# Tuning a nanobody against YhbY

A leucine on one helix of YhbY, a ribosome assembly RNA-binding protein from Catenibacterium, is the landmark of this site. An asparagine and a glutamate share its helix, a strand runs nearby, and another helix offers a lysine and an arginine. All the structures and binding effects here are computed, and none is measured.

The target: MLNSKQKKFLRSEAHNLKPIFQVGKDGVGEKQINSINDALKAKELIKVKLLDTCPETVNEVALEISMGTKADVVHIIGHTIVFYKSSEKGIYKI

The starting nanobody: QVQLVETGGGLVQAGGSLRLSCATSGFTFSEFPMGWYRQAPGKERELVASINDDGLTLYADSVKGRFTISRDNAKNTISLEMNSLKPDDTAVYYCNIGDIFGRGSKNWGQGTQVTVSS

Predicted complex (target, then binder):
């Protein structure tokens, strides 16, 4: 669980990241959650974007992904969600 | 496994006060914005107040100055203090994950009835 200082740091680091996952008409599925987990292991900090075709709200998608990956939700910005999960790589010092 | 349990509703005369509480479980509460919603008979559910993870609050114009939303991340709860209640505030009140645009998740509790008589 992130404190306020950690969230501010990670939000700053995420500012210029591009989304590497998009959630469309099929919503969030198990295979996509597994791919997000793999990306978190590699990058620790990622952006996920909801397409206009997504039937779920951004808050619902954030909840499902965070529960399925155990990642922290760093920020929800419009249709974009920033997730963080630490790995052995230690890419972000928090 | 998300659970949202609203309490604190009741019957109160116009001008009175009530304090609603929402107990949550099954998610990392402190990381999500939270909101109070209400639905009067024959009307759509509407957001009345929200509080984001940083504590920033927003209110519907109809309740500004009368209602106060707060959160307690240690207890995984949100509250709504309602003062100067009017008959128009009569509704079932719900809590949910949500932002300032009134979008909740699909997980809704039973709600708590607030009835304001004059």
């Amino acid at each position: 669980m992130l404190n306020s200082k950690q969230k501010k740091f990670l939000r700053s680091e995420a500012h210029n990241l591009k989304p590497i996952f998009q959630v469309g008409k099929d919503g969030v599925g198990e295979k996509q959650i597994n791919s997000i987990n793999d990306a978190l292991k590699a990058k620790e900090l990622i952006k996920v974007k909801l397409l206009d075709t997504c039937p779920e709200t951004v808050n619902e998608v954030a909840l499902e992904i965070s529960m399925g990956t155990k990642a922290d939700v760093v920020h929800i910005i419009g249709h974009t969600i920033v997730f963080y999960k630490s790995s052995e790589k230690g890419i972000y010092k928090i | 496994q998300v659970q949202l349990v609203e309490t604190g509703g009741g019957l109160v005369q116009a001008g009175g006060s009530l304090r609603l509480s929402c107990a949550t479980s099954g998610f990392t509460f402190s990381e999500f914005p939270m909101g109070w919603y209400r639905q009067a008979p024959g009307k759509e559910r509407e957001l009345v107040a929200s509080i984001n993870d940083d504590g920033l609050t927003l209110y519907a114009d109809s309740v500004k100055g009368r209602f106060t939303i707060s959160r307690d991340n240690a207890k995984n709860t949100i509250s709504l203090e309602m003062n100067s209640l009017k008959p128009d505030d009569t509704a079932v009140y719900y809590c949910n994950i949500g932002d300032i645009f009134g979008r909740g998740s699909k997980n809704w509790g039973q709600g708590t009835q607030v009835t304001v008589s004059s």

Numbering is sequential along each chain, with no antibody scheme. At the outset, the nanobody's Val2, Phe27, Phe32 and Ile97 gather around the target's Leu63, while its Asp53 and Asp54 face the target's basic helix. Every swap is in the nanobody, and each mutant is compared with the parent sequence, meaning the best design so far.

1. Do Phe27Leu, Ile97Ser and Gly98Tyr give the nanobody better affinity than the parent sequence has? Prediction: no, poorer affinity. In the parent, Phe27 in CDR1 and Ile97 in CDR3 both rest against the target's Leu63. The mutant cannot be placed reliably, so its contacts are unknown, but shrinking these side chains plausibly thins the hydrophobic cover.

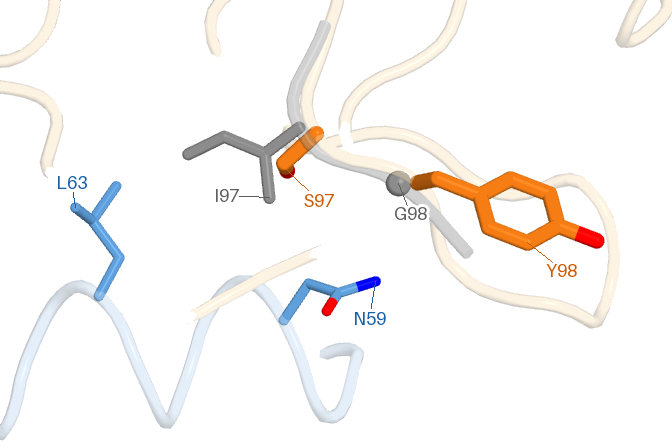
Ile97Ser and Gly98Tyr on the parent's pose near target Asn59 and Leu63, with old side chains gray, new ones orange and target residues blue. Here and below, any dashes link polar atoms that lie close in one sampled model; the text counts only contacts that most of the models share.

2. True or false: the Ser30Leu, Glu31Phe, Gly98Tyr, Asp99Leu mutant would outperform the parent sequence in binding. Prediction: false, it would underperform. No dependable binding mode emerges. Glu31 in CDR1 hydrogen-bonds to the backbone of the target's Val73, which a phenylalanine side chain cannot do. The other replaced residues only graze the target.

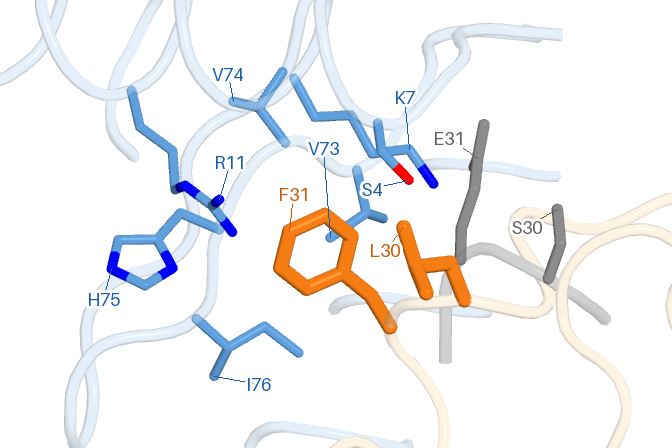
Glu31Phe and Ser30Leu with target Lys7, Arg11 and the stretch from Val73 to Ile76.

3. Do Gly98Ala, Asp99Ser and Lys106Leu make the nanobody less effective at binding? Prediction: yes, less effective. Among these CDR3 residues, Lys106 has the firmest contact, lying against the target's Glu60. Leucine removes a positive charge beside that acid, a possible cost, though the mutant's position is too uncertain to check.

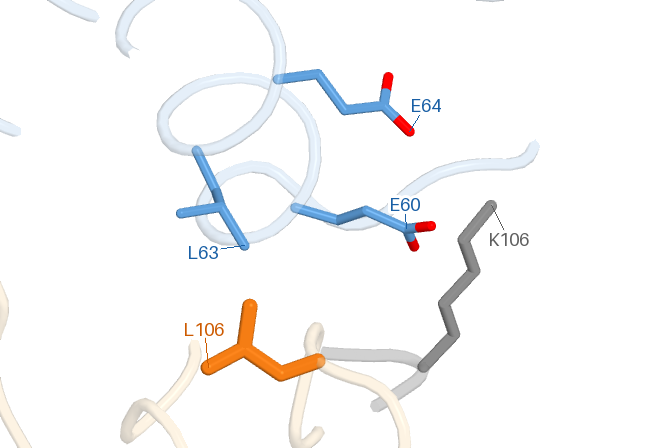
Lys106Leu on the parent's pose, beside target Glu60, Leu63 and Glu64.

4. Do Ser30Leu, Pro33Glu and Gly98Ala improve affinity? Prediction: no, poorer affinity. The original residues only brush the target, and the mutant finds no clear placement, so contacts do not explain the result. Every mutant so far replaces Gly98, which may mean that CDR3 needs glycine's flexibility or small size there.

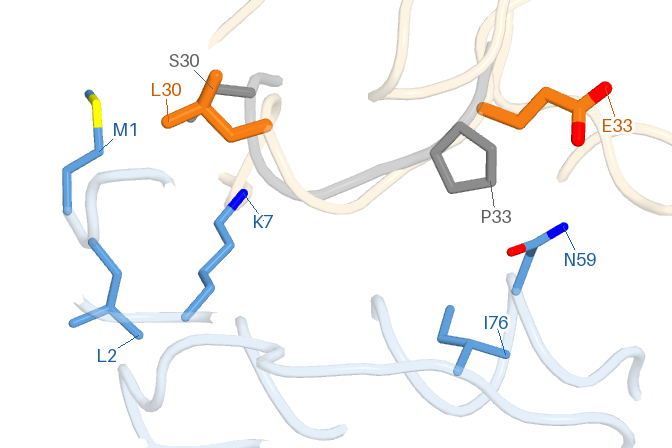
Ser30Leu and Pro33Glu with target Met1, Lys7, Asn59 and Ile76.

5. True or false: Glu31Ala, Phe32Arg and Asp53Glu would yield a better binder. Prediction: false, it would fall behind. Phe32 in CDR1 nestles against the target's Ala62, Leu63 and Val73, a nonpolar patch with little to offer a charged arginine. Alanine also cannot keep Glu31's side-chain hydrogen bond. Either could matter, but the modelled complex is unreliable.

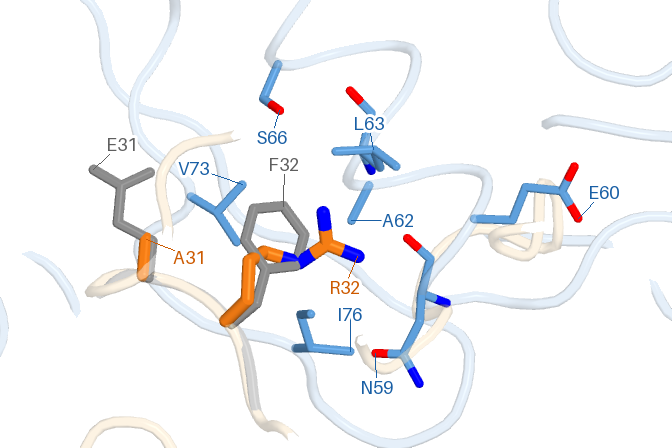
Phe32Arg and Glu31Ala on the parent's pose, near target Ala62, Leu63 and Val73.

6. Do Thr28Lys, Ser30Arg, Asp53Pro and Lys106Val weaken binding? Prediction: yes, they weaken it. In the parent, Thr28 leans on the target's Met1, Asp53 pairs with its Lys7 and Arg11, and Lys106 meets its Glu60. With no trustworthy structure, one guess is that added positive charge in CDR1 sits badly beside the basic helix.

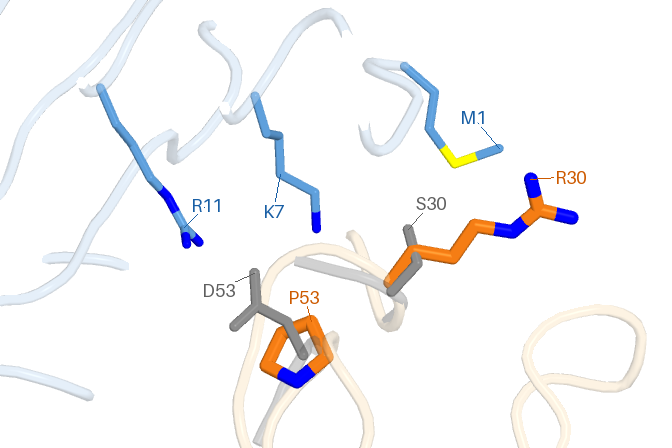
Asp53Pro and Ser30Arg on the parent's pose, with target Met1, Lys7 and Arg11.

7. Do Glu31Leu, Phe32Pro and Ser105Leu raise affinity above the parent's? Prediction: no, they lower it. How this mutant would sit is unresolved. It gives up both the hydrogen-bonding acid at 31 and the aromatic ring at 32, and proline may also distort CDR1. Ser105 had only a glancing contact with the target's Glu60.

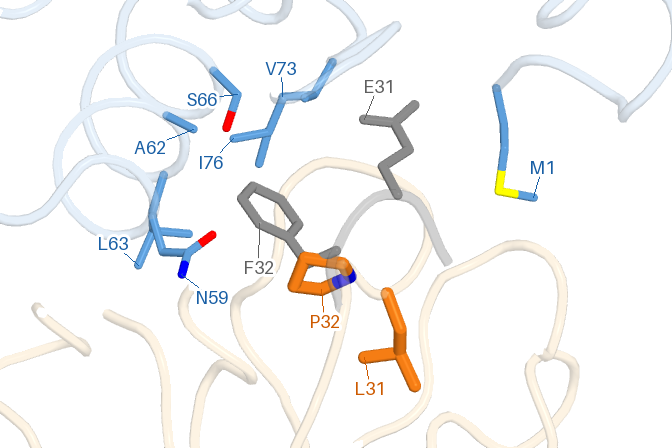
Phe32Pro and Glu31Leu on the parent's pose, near target Ala62, Leu63 and Val73.

8. True or false: the Pro33Val, Asp53Ser, Asp99Gly, Ser105Arg mutant would beat the parent sequence. Prediction: false, it would bind less well. Serine cannot form Asp53's salt bridges to the target's Lys7 and Arg11, and the other positions are peripheral in the parent. Without a credible arrangement for the mutant, the cause stays open.

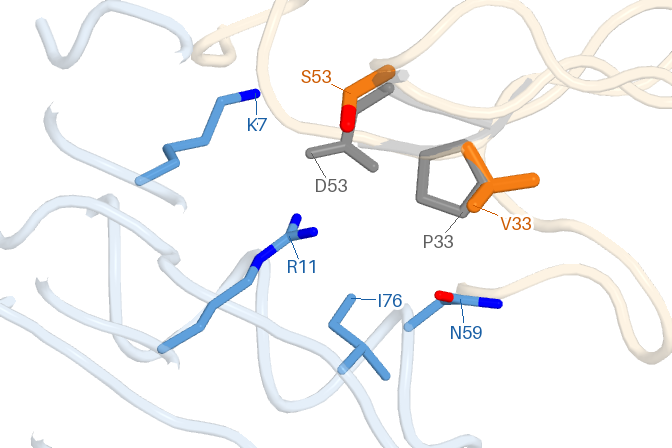
Pro33Val and Asp53Ser on the parent's pose, with target Lys7, Arg11, Asn59 and Ile76.

9. Do Ser30Thr, Glu31Asp, Gly104His and Lys106Arg make the nanobody less effective at binding? Prediction: no, more effective. The shorter Asp31 keeps the hydrogen bond to the target's Val73 and gains a salt bridge to its Lys7, though it remains close to the like-charged Asp72. Thr30, His104 and Arg106 make backbone hydrogen bonds to the target's Lys7, Thr57 and Glu60, respectively. Elsewhere, Asp99 gains a hydrogen bond to the target's Asn59, and Asp53 lets go of Lys7. The richer polar network probably helps, with no single swap isolated. This mutant becomes the parent sequence.

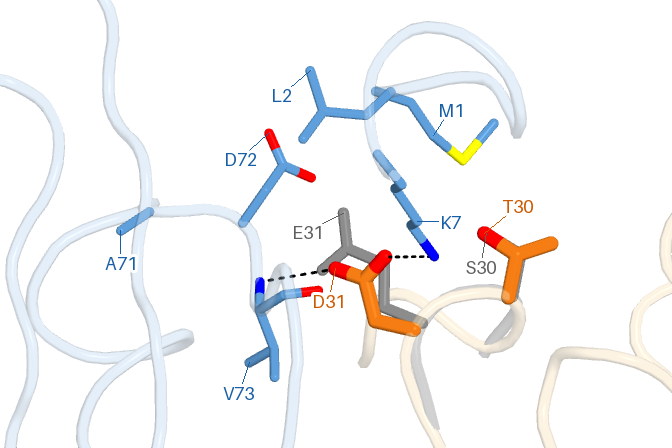
Glu31Asp and Ser30Thr with target Met1, Lys7, Asp72 and Val73.

10. Do Ile97Leu, Gly102Thr and His104Pro bring better affinity than the new parent has? Prediction: no, poorer affinity. Leu97 still reaches the target's Leu63 but loses isoleucine's contact with Asn59. Position 104 loses its hydrogen bond to the target's Thr57, and Asp99 its bond to Asn59. These losses seem to outweigh gains that include Thr102 touching the target's Val58 and hydrogen-bonding to Asn59.

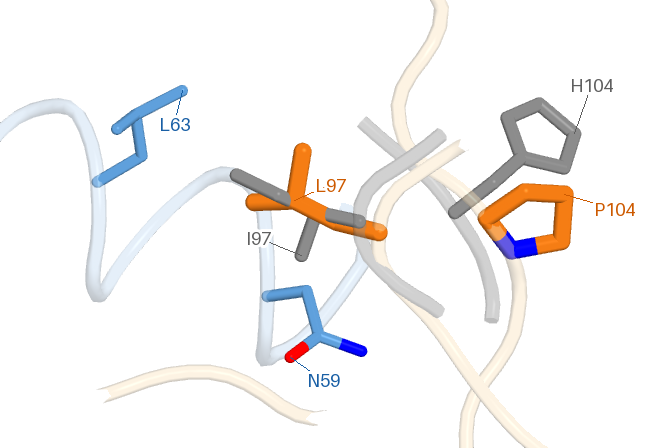
Ile97Leu and His104Pro with target Asn59 and Leu63.

11. True or false: Phe101Ser, His104Pro and Ser105Thr would outperform the parent sequence in binding. Prediction: true, they would outperform it. Thr105, a methyl group larger than serine, turns a glancing contact into packing against the target's Asn59, Glu60 and Leu63, a plausible source of the gain. This time Pro104 keeps the backbone hydrogen bond to the target's Thr57, so its effect appears to depend on its neighbours. Position 101 makes no lasting contact before or after. All three swaps carry forward.

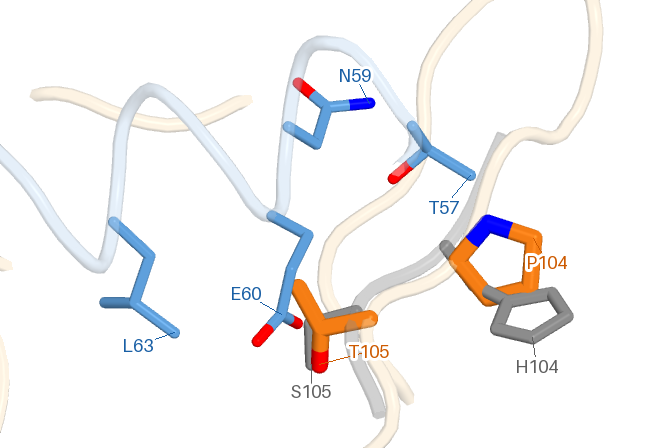
Ser105Thr and His104Pro with target Thr57, Asn59, Glu60 and Leu63.

12. Do Asp31Thr, Pro33Gly, Arg103Phe and Arg106Gln impair binding? Prediction: yes, severely. In the current parent, Asp31 forms a salt bridge with the target's Lys7, and Arg106 with its Glu60 and Glu64. Arg103 lies against the target's Thr57 and makes a backbone hydrogen bond to Asn59. The mutant has no reliable placement, and stripping charge from both ends of the interface is a likely reason.

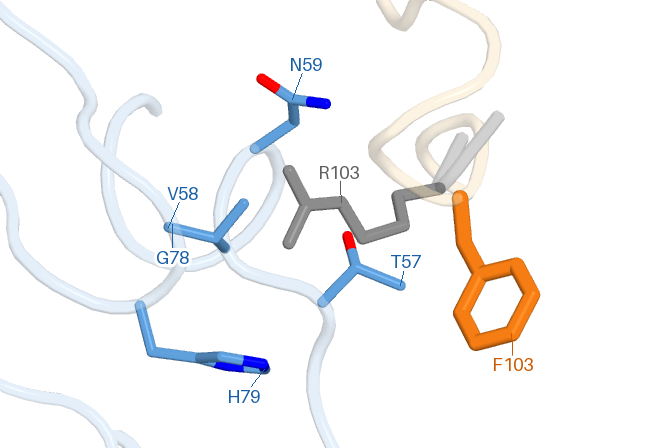
Arg103Phe with target Thr57, Val58, Asn59 and His79.

13. Do Gly26Ser, Asp31Ser and Pro104Ala give better affinity? Prediction: no, far poorer affinity. The swaps look mild, yet the complex becomes uncertain. Serine cannot replace Asp31's charge pairing with the target's Lys7, and alanine may loosen CDR3 where it meets the target's Thr57. Gly26 only skims the target's Met67.

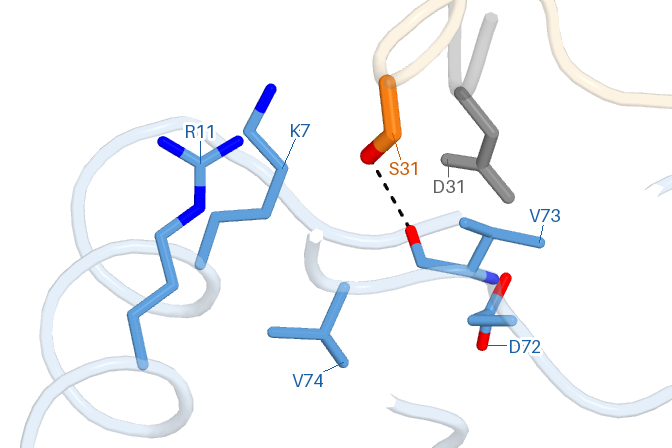
Asp31Ser with target Lys7, Arg11, Asp72 and Val73.

14. True or false: the Phe32Ser, Asp53Asn, Asp54Gly mutant would bind better than the parent sequence. Prediction: false, it would bind far worse. Serine is too small to cover Phe32's nonpolar patch, and CDR2 loses the acids that pair with the target's Lys7 and Arg11. No convincing complex forms, and these possible costs cannot be separated.

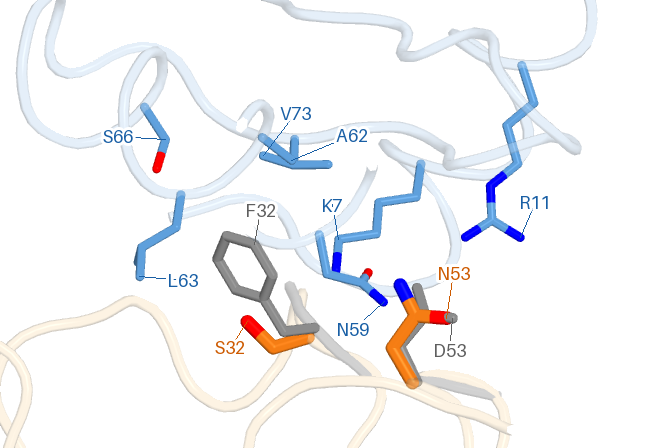
Phe32Ser and Asp53Asn on the parent's pose, near target Lys7, Arg11, Leu63 and Val73.

15. Do Pro104Gly, Thr105Arg and Arg106Lys leave the nanobody less effective at binding? Prediction: yes, much less effective. These CDR3 positions line the target from Thr57 to Glu64. Glycine adds flexibility, arginine may crowd Thr105's spot, and lysine keeps the charge at 106 but lacks arginine's broad hydrogen-bonding head. The mutant's geometry is too doubtful to test these ideas.

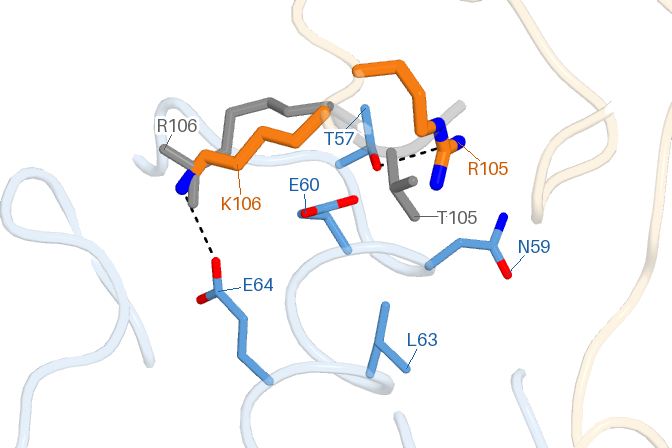
Arg106Lys and Thr105Arg with target Thr57, Glu60, Leu63 and Glu64.

16. Do Gly26Arg, Phe27Glu and Pro33Ser strengthen affinity? Prediction: no, it is far poorer. Glu27 abandons the target's Leu63, Arg26 only skims its Met67, and Ser33 makes no steady contact. The nanobody's Phe29 moves onto Leu63, but Thr28 leaves the target's Met1 and Thr30 loses its hydrogen bond to Lys7. Losing the ring at 27 may unsettle CDR1 as a whole.

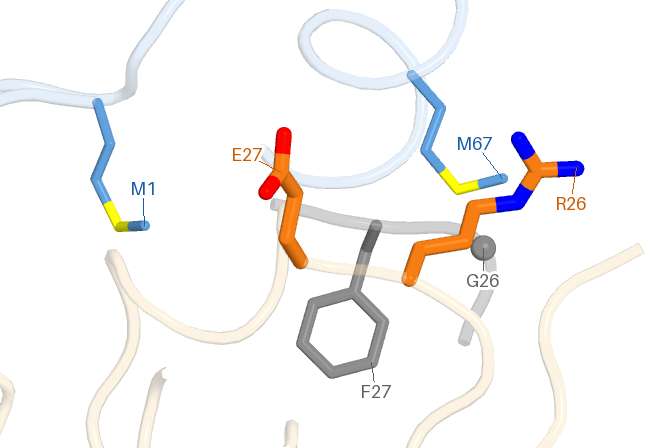
Phe27Glu and Gly26Arg near target Met1 and Met67, with the parent laid onto the mutant's pose.

17. True or false: Gly26Leu, Phe27Ala, Thr30Lys and Arg106Leu would outdo the parent sequence in binding. Prediction: false, they would fall far short. Ala27 no longer reaches the target's Leu63, and Leu26 steps in, apparently without making up the loss. Lys30 trades the hydrogen bond to the target's Lys7 for contact with Met1. Leu106 keeps its backbone bond to the target's Glu60 but cannot form arginine's salt bridges.

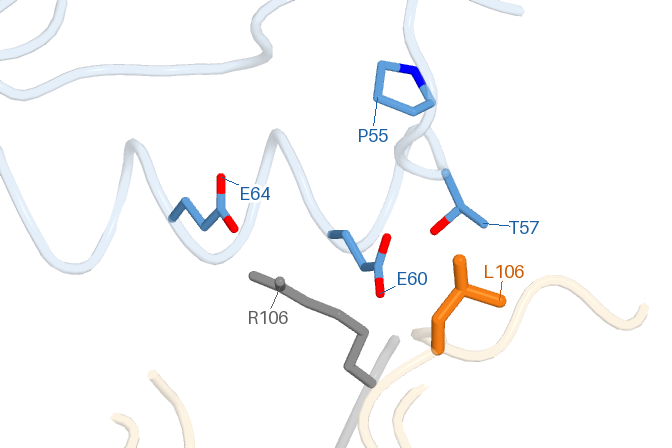
Arg106Leu with target Pro55, Thr57, Glu60 and Glu64.

18. Do Pro33Ser, Asp53Pro and Gly102Thr make the nanobody less effective at binding? Prediction: no, more effective. Where glycine hardly made contact, Thr102 rests on the target's Val58 and hydrogen-bonds to Asn59, replacing a bond from Asp99. Phe32 also extends to the target's Ile76, while Thr105 slips off Leu63. Neither Ser33 nor Pro53 holds a steady contact, so Asp53's salt bridges prove dispensable here. Each swap appeared earlier in a losing mutant, which suggests that the combination matters. All three are kept.

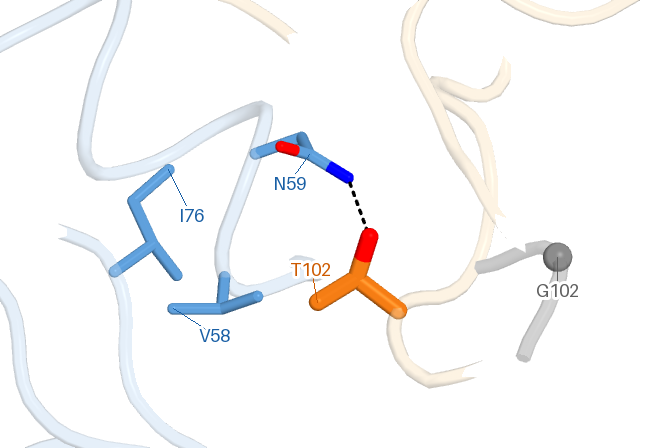
Gly102Thr near target Val58, Asn59 and Ile76, with the parent laid onto the mutant's pose.

Mutant 18 is the best design overall. It is predicted to bind far better than the start, with moderate confidence in the modelled interface. It carries Ser30Thr, Glu31Asp, Pro33Ser, Asp53Pro, Phe101Ser, Gly102Thr, Gly104Pro, Ser105Thr and Lys106Arg.

Its sequence: QVQLVETGGGLVQAGGSLRLSCATSGFTFTDFSMGWYRQAPGKERELVASINPDGLTLYADSVKGRFTISRDNAKNTISLEMNSLKPDDTAVYYCNIGDISTRPTRNWGQGTQVTVSS

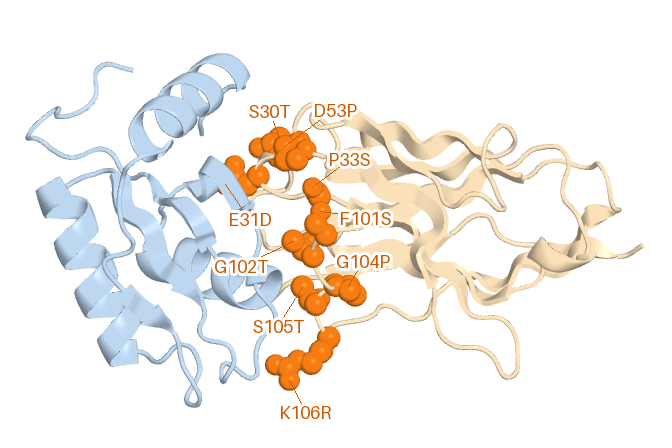
The final complex, with the target pale blue, the nanobody pale orange and side chains that differ from the start as orange spheres.

So what does YhbY want from a binder? Since the swaps always come in groups, the lessons for single positions are inferences. The predictions favor hydrophobic cover for the target's Leu63, supplied by the nanobody's Val2, Phe27, Phe32 and Ile97, with Phe32 also reaching the target's Ala62, Val73 and Ile76.

Around that core, they favor matching charges: Asp31 for the target's Lys7 and the backbone of Val73, Asp54 for its Arg11, and Arg106 for its Glu60. Compact threonines at 30, 102 and 105 add packing or hydrogen bonds, while Arg103 holds the target's Thr57 and Asn59.

The changes to avoid, on these predictions, are removing the aromatic ring at 27 or 32, the acid at 31 or the positive charge at 106, and replacing Ile97 or Gly98. Every mutant that does any of these is computed to bind worse than its parent.